Scientist: The target is a pyridoxamine 5'-phosphate oxidase N-terminal domain-containing protein from Mycobacteriales: MFHIDARAVEFLAAEPALIGQLGYIGRDGGPVVTPVWYRFLDNRLEFVTQLGTAKIAALRQEPRAAVTVASQTEPYGYVQVQGTVQIDPEPDATHAALIEIAARYLGRERAAAYVREHHSAPGEAIVRLSPARVRAMLPA

The starting nanobody, numbered sequentially, is: EVKLVESGGGLVQPGGSLRLSCAASGSISNFNAIGWYRQTPGKQRDLVADILPGIGTSYGDSVKGRFTISRDNTKNTVYLQMNSLKPEDTAVYYCYGIDRNREEYWGQGTQVTVSS

Backbone model:
Amino acid sequence: MFHIDARAVEFLAAEPALIGQLGYIGRDGGPVVTPVWYRFLDNRLEFVTQLGTAKIAALRQEPRAAVTVASQTEPYGYVQVQGTVQIDPEPDATHAALIEIAARYLGRERAAAYVREHHSAPGEAIVRLSPARVRAMLPA
Amino acid sequence: EVKLVESGGGLVQPGGSLRLSCAASGSISNFNAIGWYRQTPGKQRDLVADILPGIGTSYGDSVKGRFTISRDNTKNTVYLQMNSLKPEDTAVYYCYGIDRNREEYWGQGTQVTVSS
């Protein structure tokens, strides 16, 4: 099992939640960076996205990815997680994950409404980033 | 504490256009969500459009292709451009936002009436 420093875990899971910047290899081999809402659960960084997207197609072709999470105000710091992704399209788990992830950014009450209005299973999947390397610069 | 104040509502004929503005008393650049809901009497508020900064924009099914949400960061203002208006669009339109701390903000609403 890959070990992640406790301070890095606390930063990734902290509230208020920060937006993750997902880096992956595009279908043309070029780098792509895109924002995602995420959670950190069971030693993995997870986000939900639509199955028909270029992001999913690219990740199926090349599962190596990274997410950087950085503070937007002082004290500045960041955690970068690099690893490989697994894609889980199971509808009930995806729906539950989407609500939990949205709640980190919108609060629990609004998250349920958001999911009903913007997303619906089927057609979405959990992307689970399993860490292989973690870099952190965190304030004291 | 951020306050949201809507303007631009009014009476308009079917097929017409209106532009709603939502002025914020403080920075909304770090909000997790900012946008518009509407409510007709006896019904719950329905999503019209919102911006999830860094993530994207969304529209309710009944307004896609006719309404456009946008923002002007220099003015701390969010806009809703409403085109091809229909009588079904008659409602009170509310600006809303959710900040980084997941606190909700709602304006007092502006009436839009589409009728001949």
């Amino acid at each position: 099992m890959f070990h992640i420093d406790a301070r890095a875990v606390e930063f990734l899971a902290a509230e208020p939640a920060l937006i993750g910047q997902l880096g992956y290899i595009g279908r043309d081999g070029g780098p792509v960076v895109t924002p995602v809402w995420y959670r950190f659960l069971d030693n993995r960084l997870e986000f939900v996205t639509q199955l028909g997207t270029a992001k999913i197609a690219a990740l199926r072709q090349e599962p190596r990815a990274a997410v950087t999470v950085a503070s937007q105000t002082e004290p500045y710091g960041y955690v970068q997680v690099q690893g490989t992704v697994q894609i889980d399209p199971e509808p009930d788990a995806t729906h539950a994950a989407l609500i939990e992830i949205a709640a980190r950014y919108l609060g629990r009450e609004r998250a349920a409404a958001y999911v009903r209005e913007h997303h619906s299973a089927p057609g979405e999947a959990i992307v689970r980033l399993s860490p292989a390397r973690v870099r952190a610069m965190l304030p004291a | 504490e951020v306050k949201l104040v809507e303007s631009g509502g009014g009476l308009v004929q079917p097929g017409g256009s209106l532009r709603l503005s939502c002025a914020a008393s403080g920075s909304i650049s770090n909000f997790n969500a900012i946008g518009w809901y509407r409510q007709t009497p006896g019904k719950q508020r329905d999503l019209v459009a919102d911006i999830l900064p860094g993530i994207g924009t969304s529209y309710g099914d009944s307004v896609k292709g006719r309404f456009t949400i946008s923002r002007d960061n220099t003015k701390n203002t969010v806009y809703l451009q409403m085109n091809s208006l229909k009588p079904e669009d008659t409602a009170v339109y509310y600006c809303y936002g959710i900040d980084r701390n997941r606190e909700e903000y709602w304006g007092q609403g502006t009436q839009v009436t589409v009728s001949s």

Colleague: All structures here, and all gains or losses in binding, are computed rather than measured.

Scientist: The binder's Gly54 and Asp99 graze target Pro35 and Tyr105, respectively. What does G54D/D99Q do to binding?

Colleague: Predicted binding becomes weaker. No reliable pose emerges, but position 54 may have little room for a side chain.

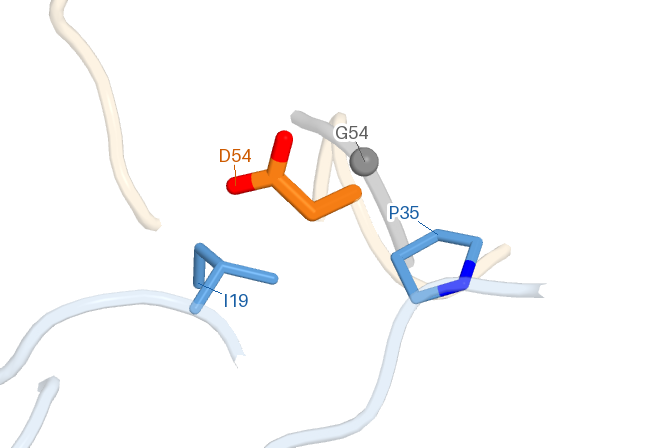
G54D near target Ile19 and Pro35, with the old side chain gray, the new one orange and target residues blue. The close-ups each come from a single predicted structure, whose polar contacts are dashed; the discussion ignores those that don't recur across predictions.

Scientist: Next is I55W/R100Y/R102V. Ile55 rests on target Pro35, Val36 and Trp37, and Arg100 on Pro16. Arg102 salt-bridges to target Glu15, hydrogen-bonds to Ala103's backbone and lies along Tyr105, Leu106 and Gly107. How does binding shift, if at all?

Colleague: Sharply downward in the prediction, with no dependable pose. Valine cannot form that salt bridge, and tryptophan may be too bulky.

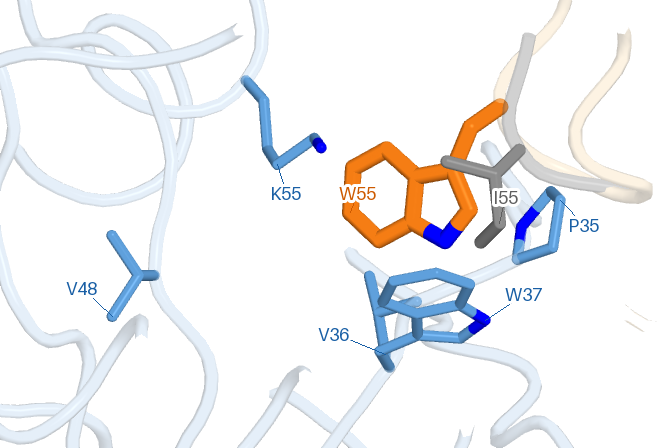
I55W, laid onto the earlier pose, near target Pro35, Val36 and Trp37.

Scientist: I55L/R102K changes two of those same residues. Does it strengthen, weaken or preserve binding?

Colleague: Strengthens, by this estimate, so it becomes the parent sequence. Leu55 meets target Trp37, Leu98 and Tyr114, and binder Gly54 gains a backbone hydrogen bond with Trp37. Lys102 loses the Ala103 bond but keeps the salt bridge and packing. Leucine may fit the aromatic patch better.

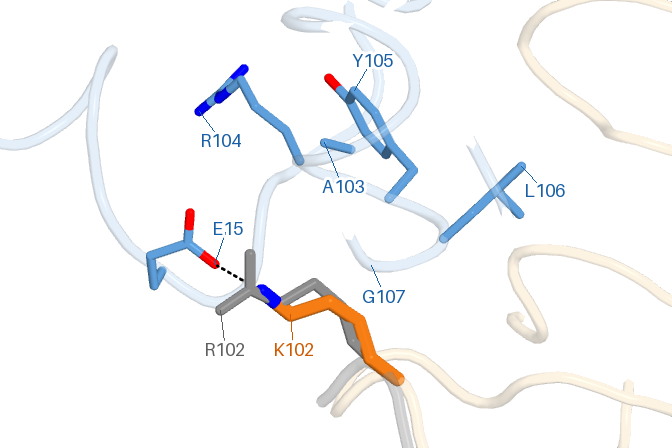
R102K near target Glu15, Ala103, Tyr105 and Leu106.

Scientist: Asn32 lies against target Tyr105 and hydrogen-bonds to its backbone, Tyr59 makes no lasting contact, and Ile98 sits on target Leu106 and Arg110. Which direction does N32Y/Y59K/I98M take?

Colleague: Steeply downward in modelled binding. The pose is uncertain, though replacing asparagine's small amide could sacrifice the backbone bond.

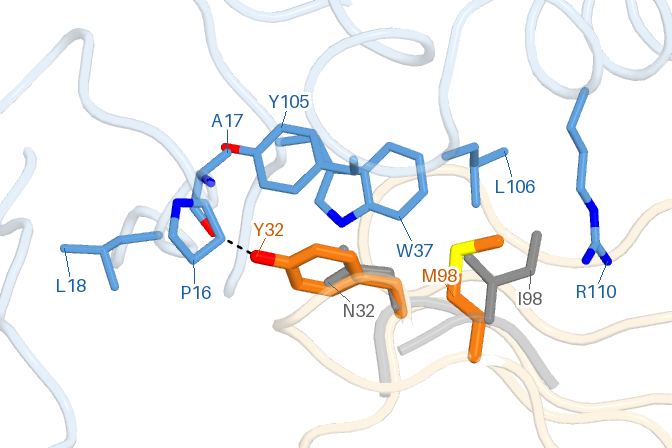
N32Y and I98M near target Tyr105, Leu106 and Arg110.

Scientist: Asp99 brushes target Tyr105, and Arg100 skims Pro16, Ala17 and Leu18. True or false: D99G/R100Y would cost some binding.

Colleague: True, a loss is predicted. Both new residues remain peripheral. Binder Ser58 gains a hydrogen bond to target Tyr114, but Lys102 comes off Tyr105, perhaps because glycine loosens CDR3.

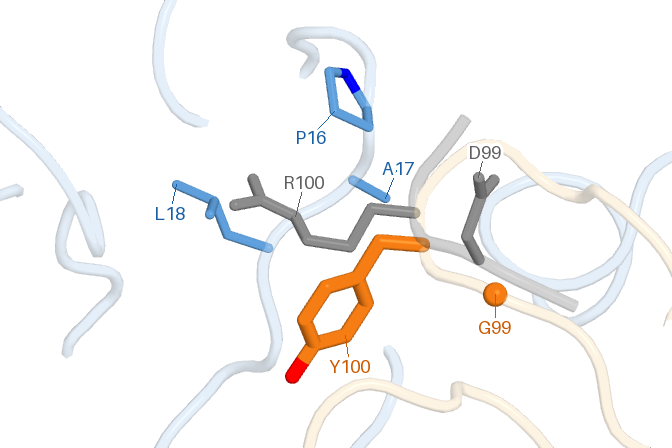
D99G and R100Y near target Pro16, Ala17 and Leu18.

Scientist: Leu52 nestles against target Trp37, Leu106 and Tyr114, while Tyr59 has no steady partner. What consequence does L52V/Y59E have?

Colleague: Computed binding becomes much weaker, without a trustworthy pose. Valine may be too short to span that hydrophobic patch.

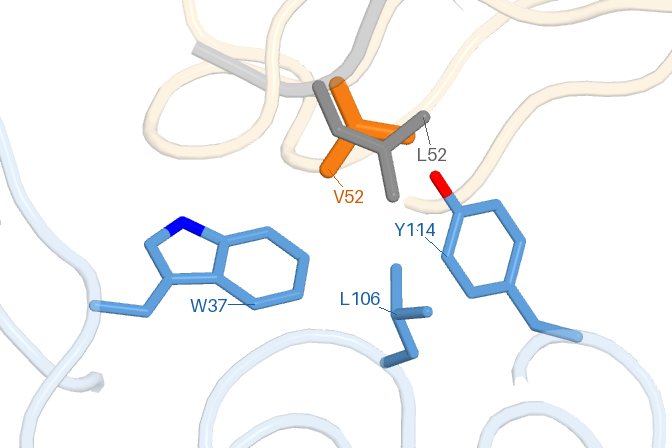
L52V near target Trp37, Leu106 and Tyr114.

Scientist: Asn32 holds the target's Tyr105 backbone, and Ser58 leans on its His118. Can you tell me how binding shifts with N32M/S58T?

Colleague: It is predicted to shift downward. Thr58 keeps His118, and Met32 reaches target Ile19, Trp37 and Tyr105. But the backbone bond goes, as does Lys102's contact with Tyr105, and the added packing apparently cannot compensate.

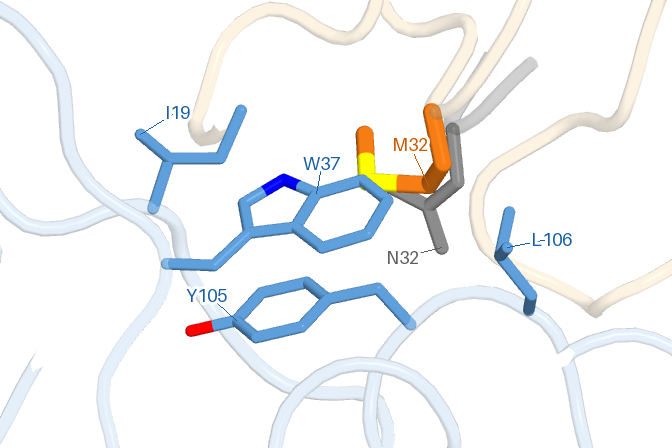
N32M near target Ile19, Trp37 and Tyr105.

Scientist: What is your best estimate for N32D/P53N? It replaces that same Asn32, plus Pro53, which grazes target Ile19 and Pro35.

Colleague: It greatly weakens binding, by this estimate, and yields no credible pose. Aspartate is asparagine's size but lacks its side-chain hydrogen-bond donor, which may matter here.

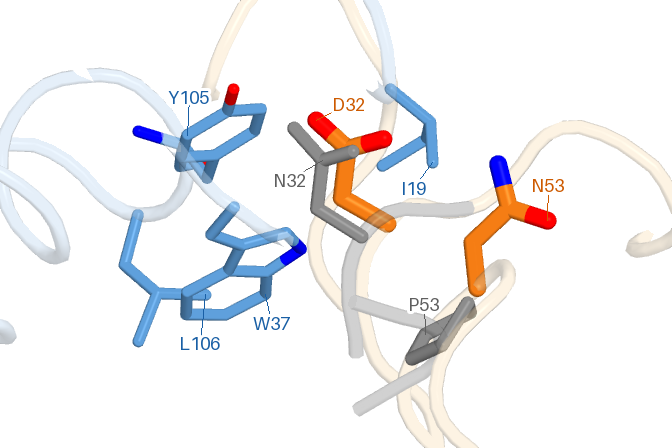
N32D and P53N near target Ile19, Trp37 and Tyr105.

Scientist: Gly54 bonds backbone to backbone with target Trp37, and Ser58 touches His118. Give me the direction for G54M/S58L.

Colleague: Downward: predicted binding deteriorates. Met54 contacts target Ile19, Pro35 and Trp37, and Leu58 contacts Tyr114 and His118. Yet the backbone bond disappears and Leu55 leaves target Leu98, suggesting the extra bulk displaces the loop.

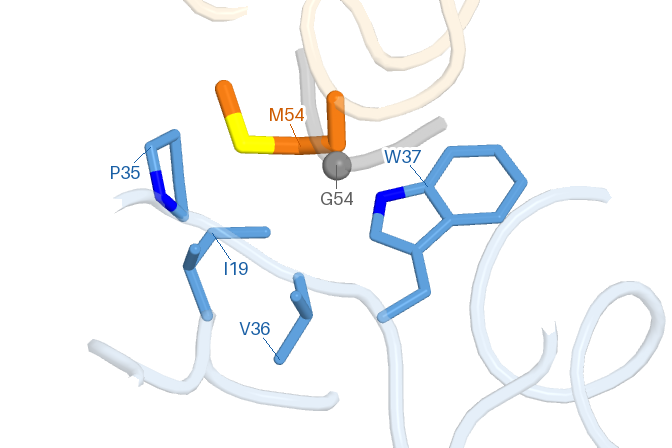
G54M near target Ile19, Pro35 and Trp37.

Scientist: Pro53 only skims target Ile19 and Pro35, while Leu55 meets Trp37, Leu98 and Tyr114. True or false: P53A/L55M would cost binding.

Colleague: False; it gains binding in the model and becomes the parent sequence. Met55 keeps only Trp37, but Ala53's backbone now hydrogen-bonds to that residue. Removing proline's ring frees a backbone NH and relaxes the loop, which may explain the gain.

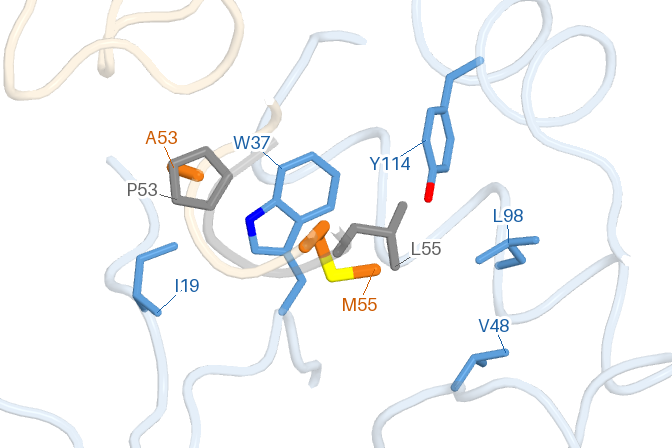
P53A and L55M near target Ile19, Trp37, Leu98 and Tyr114.

Scientist: Asp50 hydrogen-bonds to target His118, and Ile98 covers Leu106 and Arg110. What follows from D50K/I98L?

Colleague: Binding is expected to become far weaker. No pose is convincing, but a lysine at 50 could repel the target's nearby Arg110.

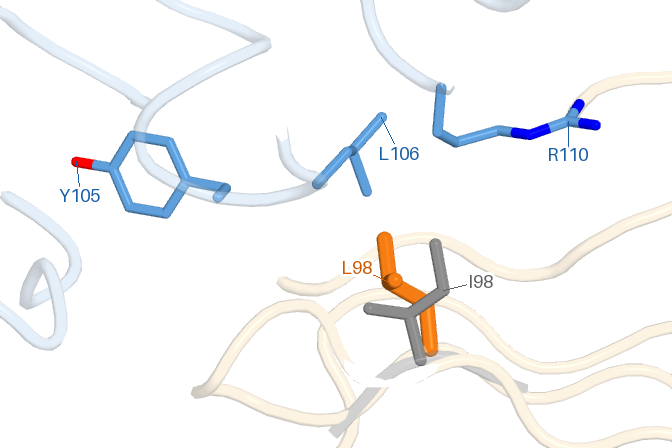
I98L, laid onto the earlier pose, near target Tyr105, Leu106 and Arg110.

Scientist: Met55 rests on target Trp37, and Arg100 brushes Pro16, Leu18 and Gln72. Does binding shift with M55A/R100K?

Colleague: It shifts downward in the calculation. Lys100 just reaches Pro16, while Ala55 loses Trp37 and merely grazes target Tyr114. Alanine is probably too small to cover the tryptophan.

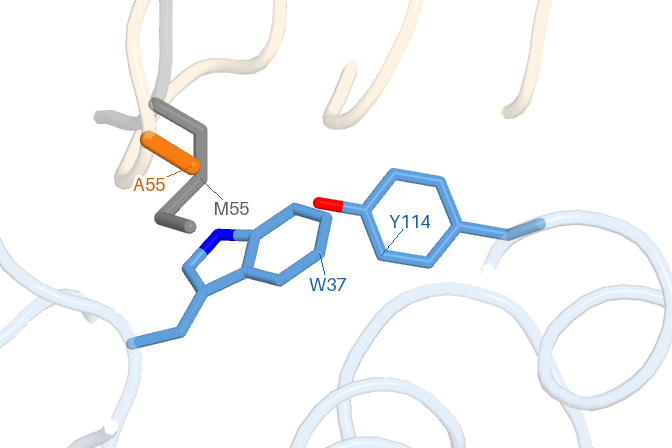
M55A near target Trp37 and Tyr114.

Scientist: Met55 sits on target Trp37, Thr57 has no regular contact, and Ser58 touches and hydrogen-bonds to His118. Would M55L/T57S/S58E strengthen, weaken or preserve binding?

Colleague: Strengthen it, by this estimate, and this mutant is the new parent sequence. Leu55 keeps Trp37, and Ser57 stays clear. Glu58 retains the His118 bond and also reaches target Tyr114, so its length may help. Elsewhere, Arg100 settles onto target Pro16, though binder Tyr37 loses its hydrogen bond to Glu117.

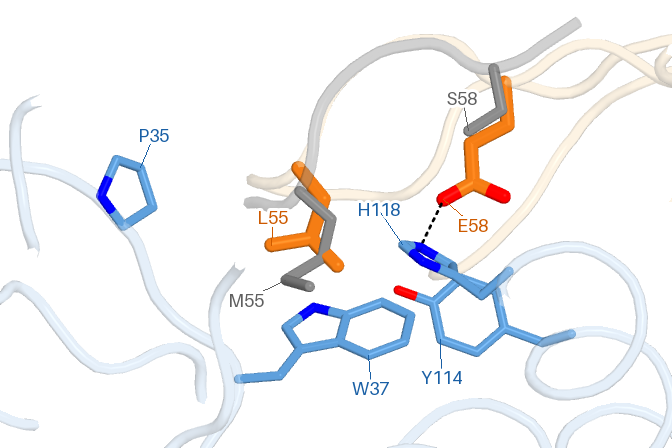
M55L and S58E near target Trp37, Tyr114 and His118.

Scientist: Ala33 grazes target Leu106, and Gly54 grazes Ile19 and Pro35. Lys102 pairs with target Glu15 and lies along Tyr105 to Gly107. Which way does A33I/G54K/K102I go?

Colleague: Far downward in predicted binding, with no reliable pose. Isoleucine cannot pair with Glu15, and the other edits may crowd the interface.

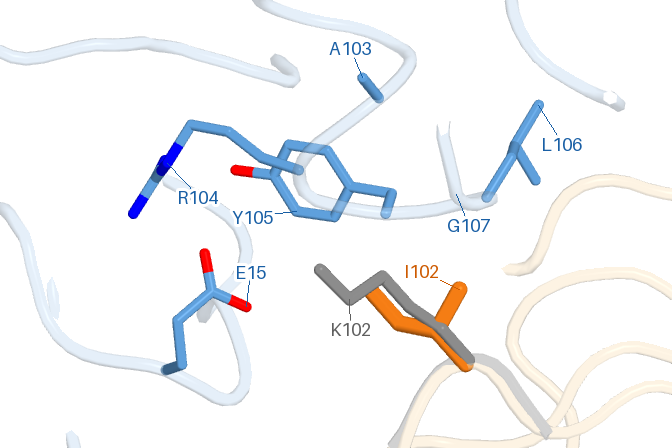
K102I, laid onto the earlier pose, near target Glu15, Tyr105 and Leu106.

Scientist: Ile98 contacts target Leu106 and Arg110, and Asp99 brushes Tyr105. True or false: I98L/D99V would cost binding.

Colleague: True, and the computed loss is large. Leu98 keeps only Leu106, though binder Tyr96 picks up Arg110. Val99 finds no steady partner, and Lys102 leaves Tyr105. CDR3 may depend on isoleucine's shape, aspartate's polarity or both.

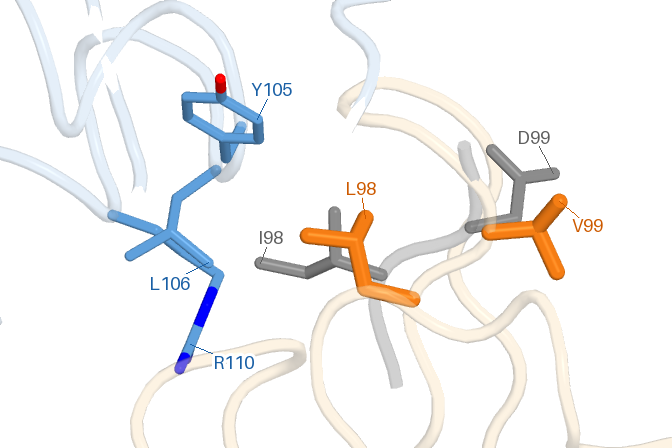
I98L and D99V near target Tyr105, Leu106 and Arg110.

Scientist: Asn32 bonds to target Tyr105, and Ala33 lightly touches Leu106. What consequence does N32Y/A33W have?

Colleague: Modelled binding becomes much weaker, and the pose moves. Both rings land on target Leu51, with Trp33 also reaching Pro89. Glu58 loses its His118 bond, and Lys102 leaves Tyr105 and Leu106. The original site probably cannot accommodate both rings.

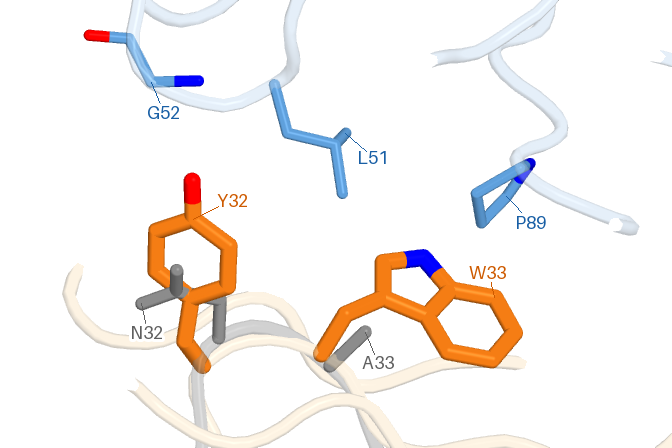
N32Y and A33W near target Leu51 and Pro89, with the old binder laid onto the new pose.

Scientist: Leu52 meets target Trp37 and Tyr114, Ala53's backbone bonds to Trp37, and Glu58 engages Tyr114 and His118. How does binding shift with L52K/A53Q/E58G?

Colleague: Downward, the prediction says. Lys52 keeps leucine's partners and adds target Leu106, Gln53 touches Ile19, and Gly54 takes over the Trp37 bond. Gly58 hardly reaches His118. That lost grip, or a charge in a hydrophobic patch, could be responsible.

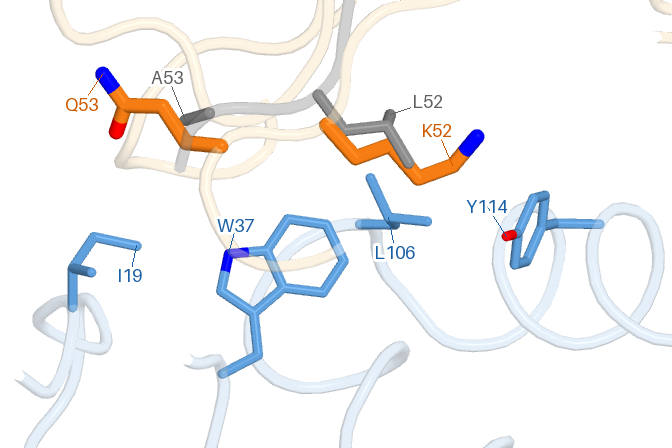
L52K and A53Q near target Ile19, Trp37, Leu106 and Tyr114.

Scientist: Gly54 skims target Ile19 and Pro35, and Arg100 rests on Pro16. What is your estimate for G54F/R100F?

Colleague: It weakens predicted binding greatly. The phenylalanines press against those same residues, but Leu52 loses target Trp37 and binder Tyr37 loses its hydrogen bond to Arg110. The rings may wedge the surfaces apart.

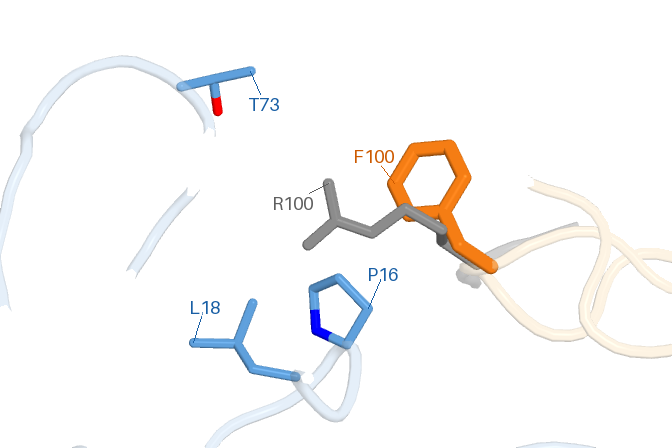
R100F near target Pro16, Leu18 and Thr73.

Scientist: Which design comes out best overall?

Colleague: The one carrying P53A/I55L/T57S/S58E/R102K. It is predicted to bind far better than the start, with moderate confidence in its interface: EVKLVESGGGLVQPGGSLRLSCAASGSISNFNAIGWYRQTPGKQRDLVADILAGLGSEYGDSVKGRFTISRDNTKNTVYLQMNSLKPEDTAVYYCYGIDRNKEEYWGQGTQVTVSS

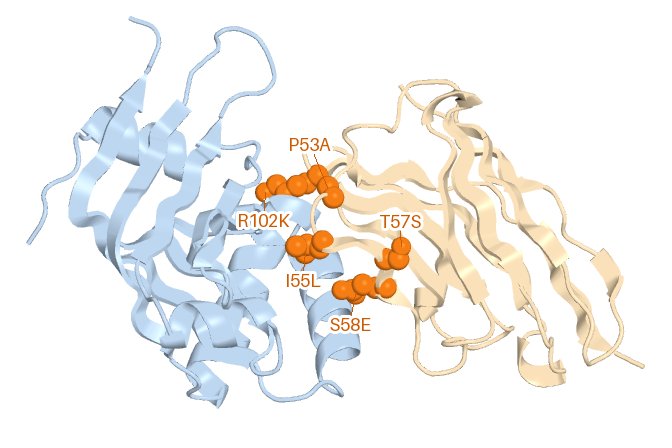
The final complex, with the target pale blue, the binder pale orange and side chains that differ from the start as orange spheres.

Scientist: So what does this target want from a binder?

Colleague: The predictions favor medium-sized hydrophobic side chains around its Trp37 and Tyr114: leucine at binder position 52, and leucine or methionine at 55. Between them, Ala53 offers a backbone hydrogen bond and Gly54 keeps the loop compact.

They also favor Asn32 for the target's Tyr105 backbone, Ile98 against its Leu106 and Arg110, a positive charge at 102 for its Glu15, and Glu58 for its Tyr114 and His118. Binder Tyr37 and Asp50 provide a hydrogen bond and a salt bridge to Arg110.

They disfavor bulk at 32, 33 and 54, aromatic rings at 100, replacing Asp99, and trading hydrogen bonds or salt bridges for more packing. Every mutant combines edits, so each preference for a single position remains an inference.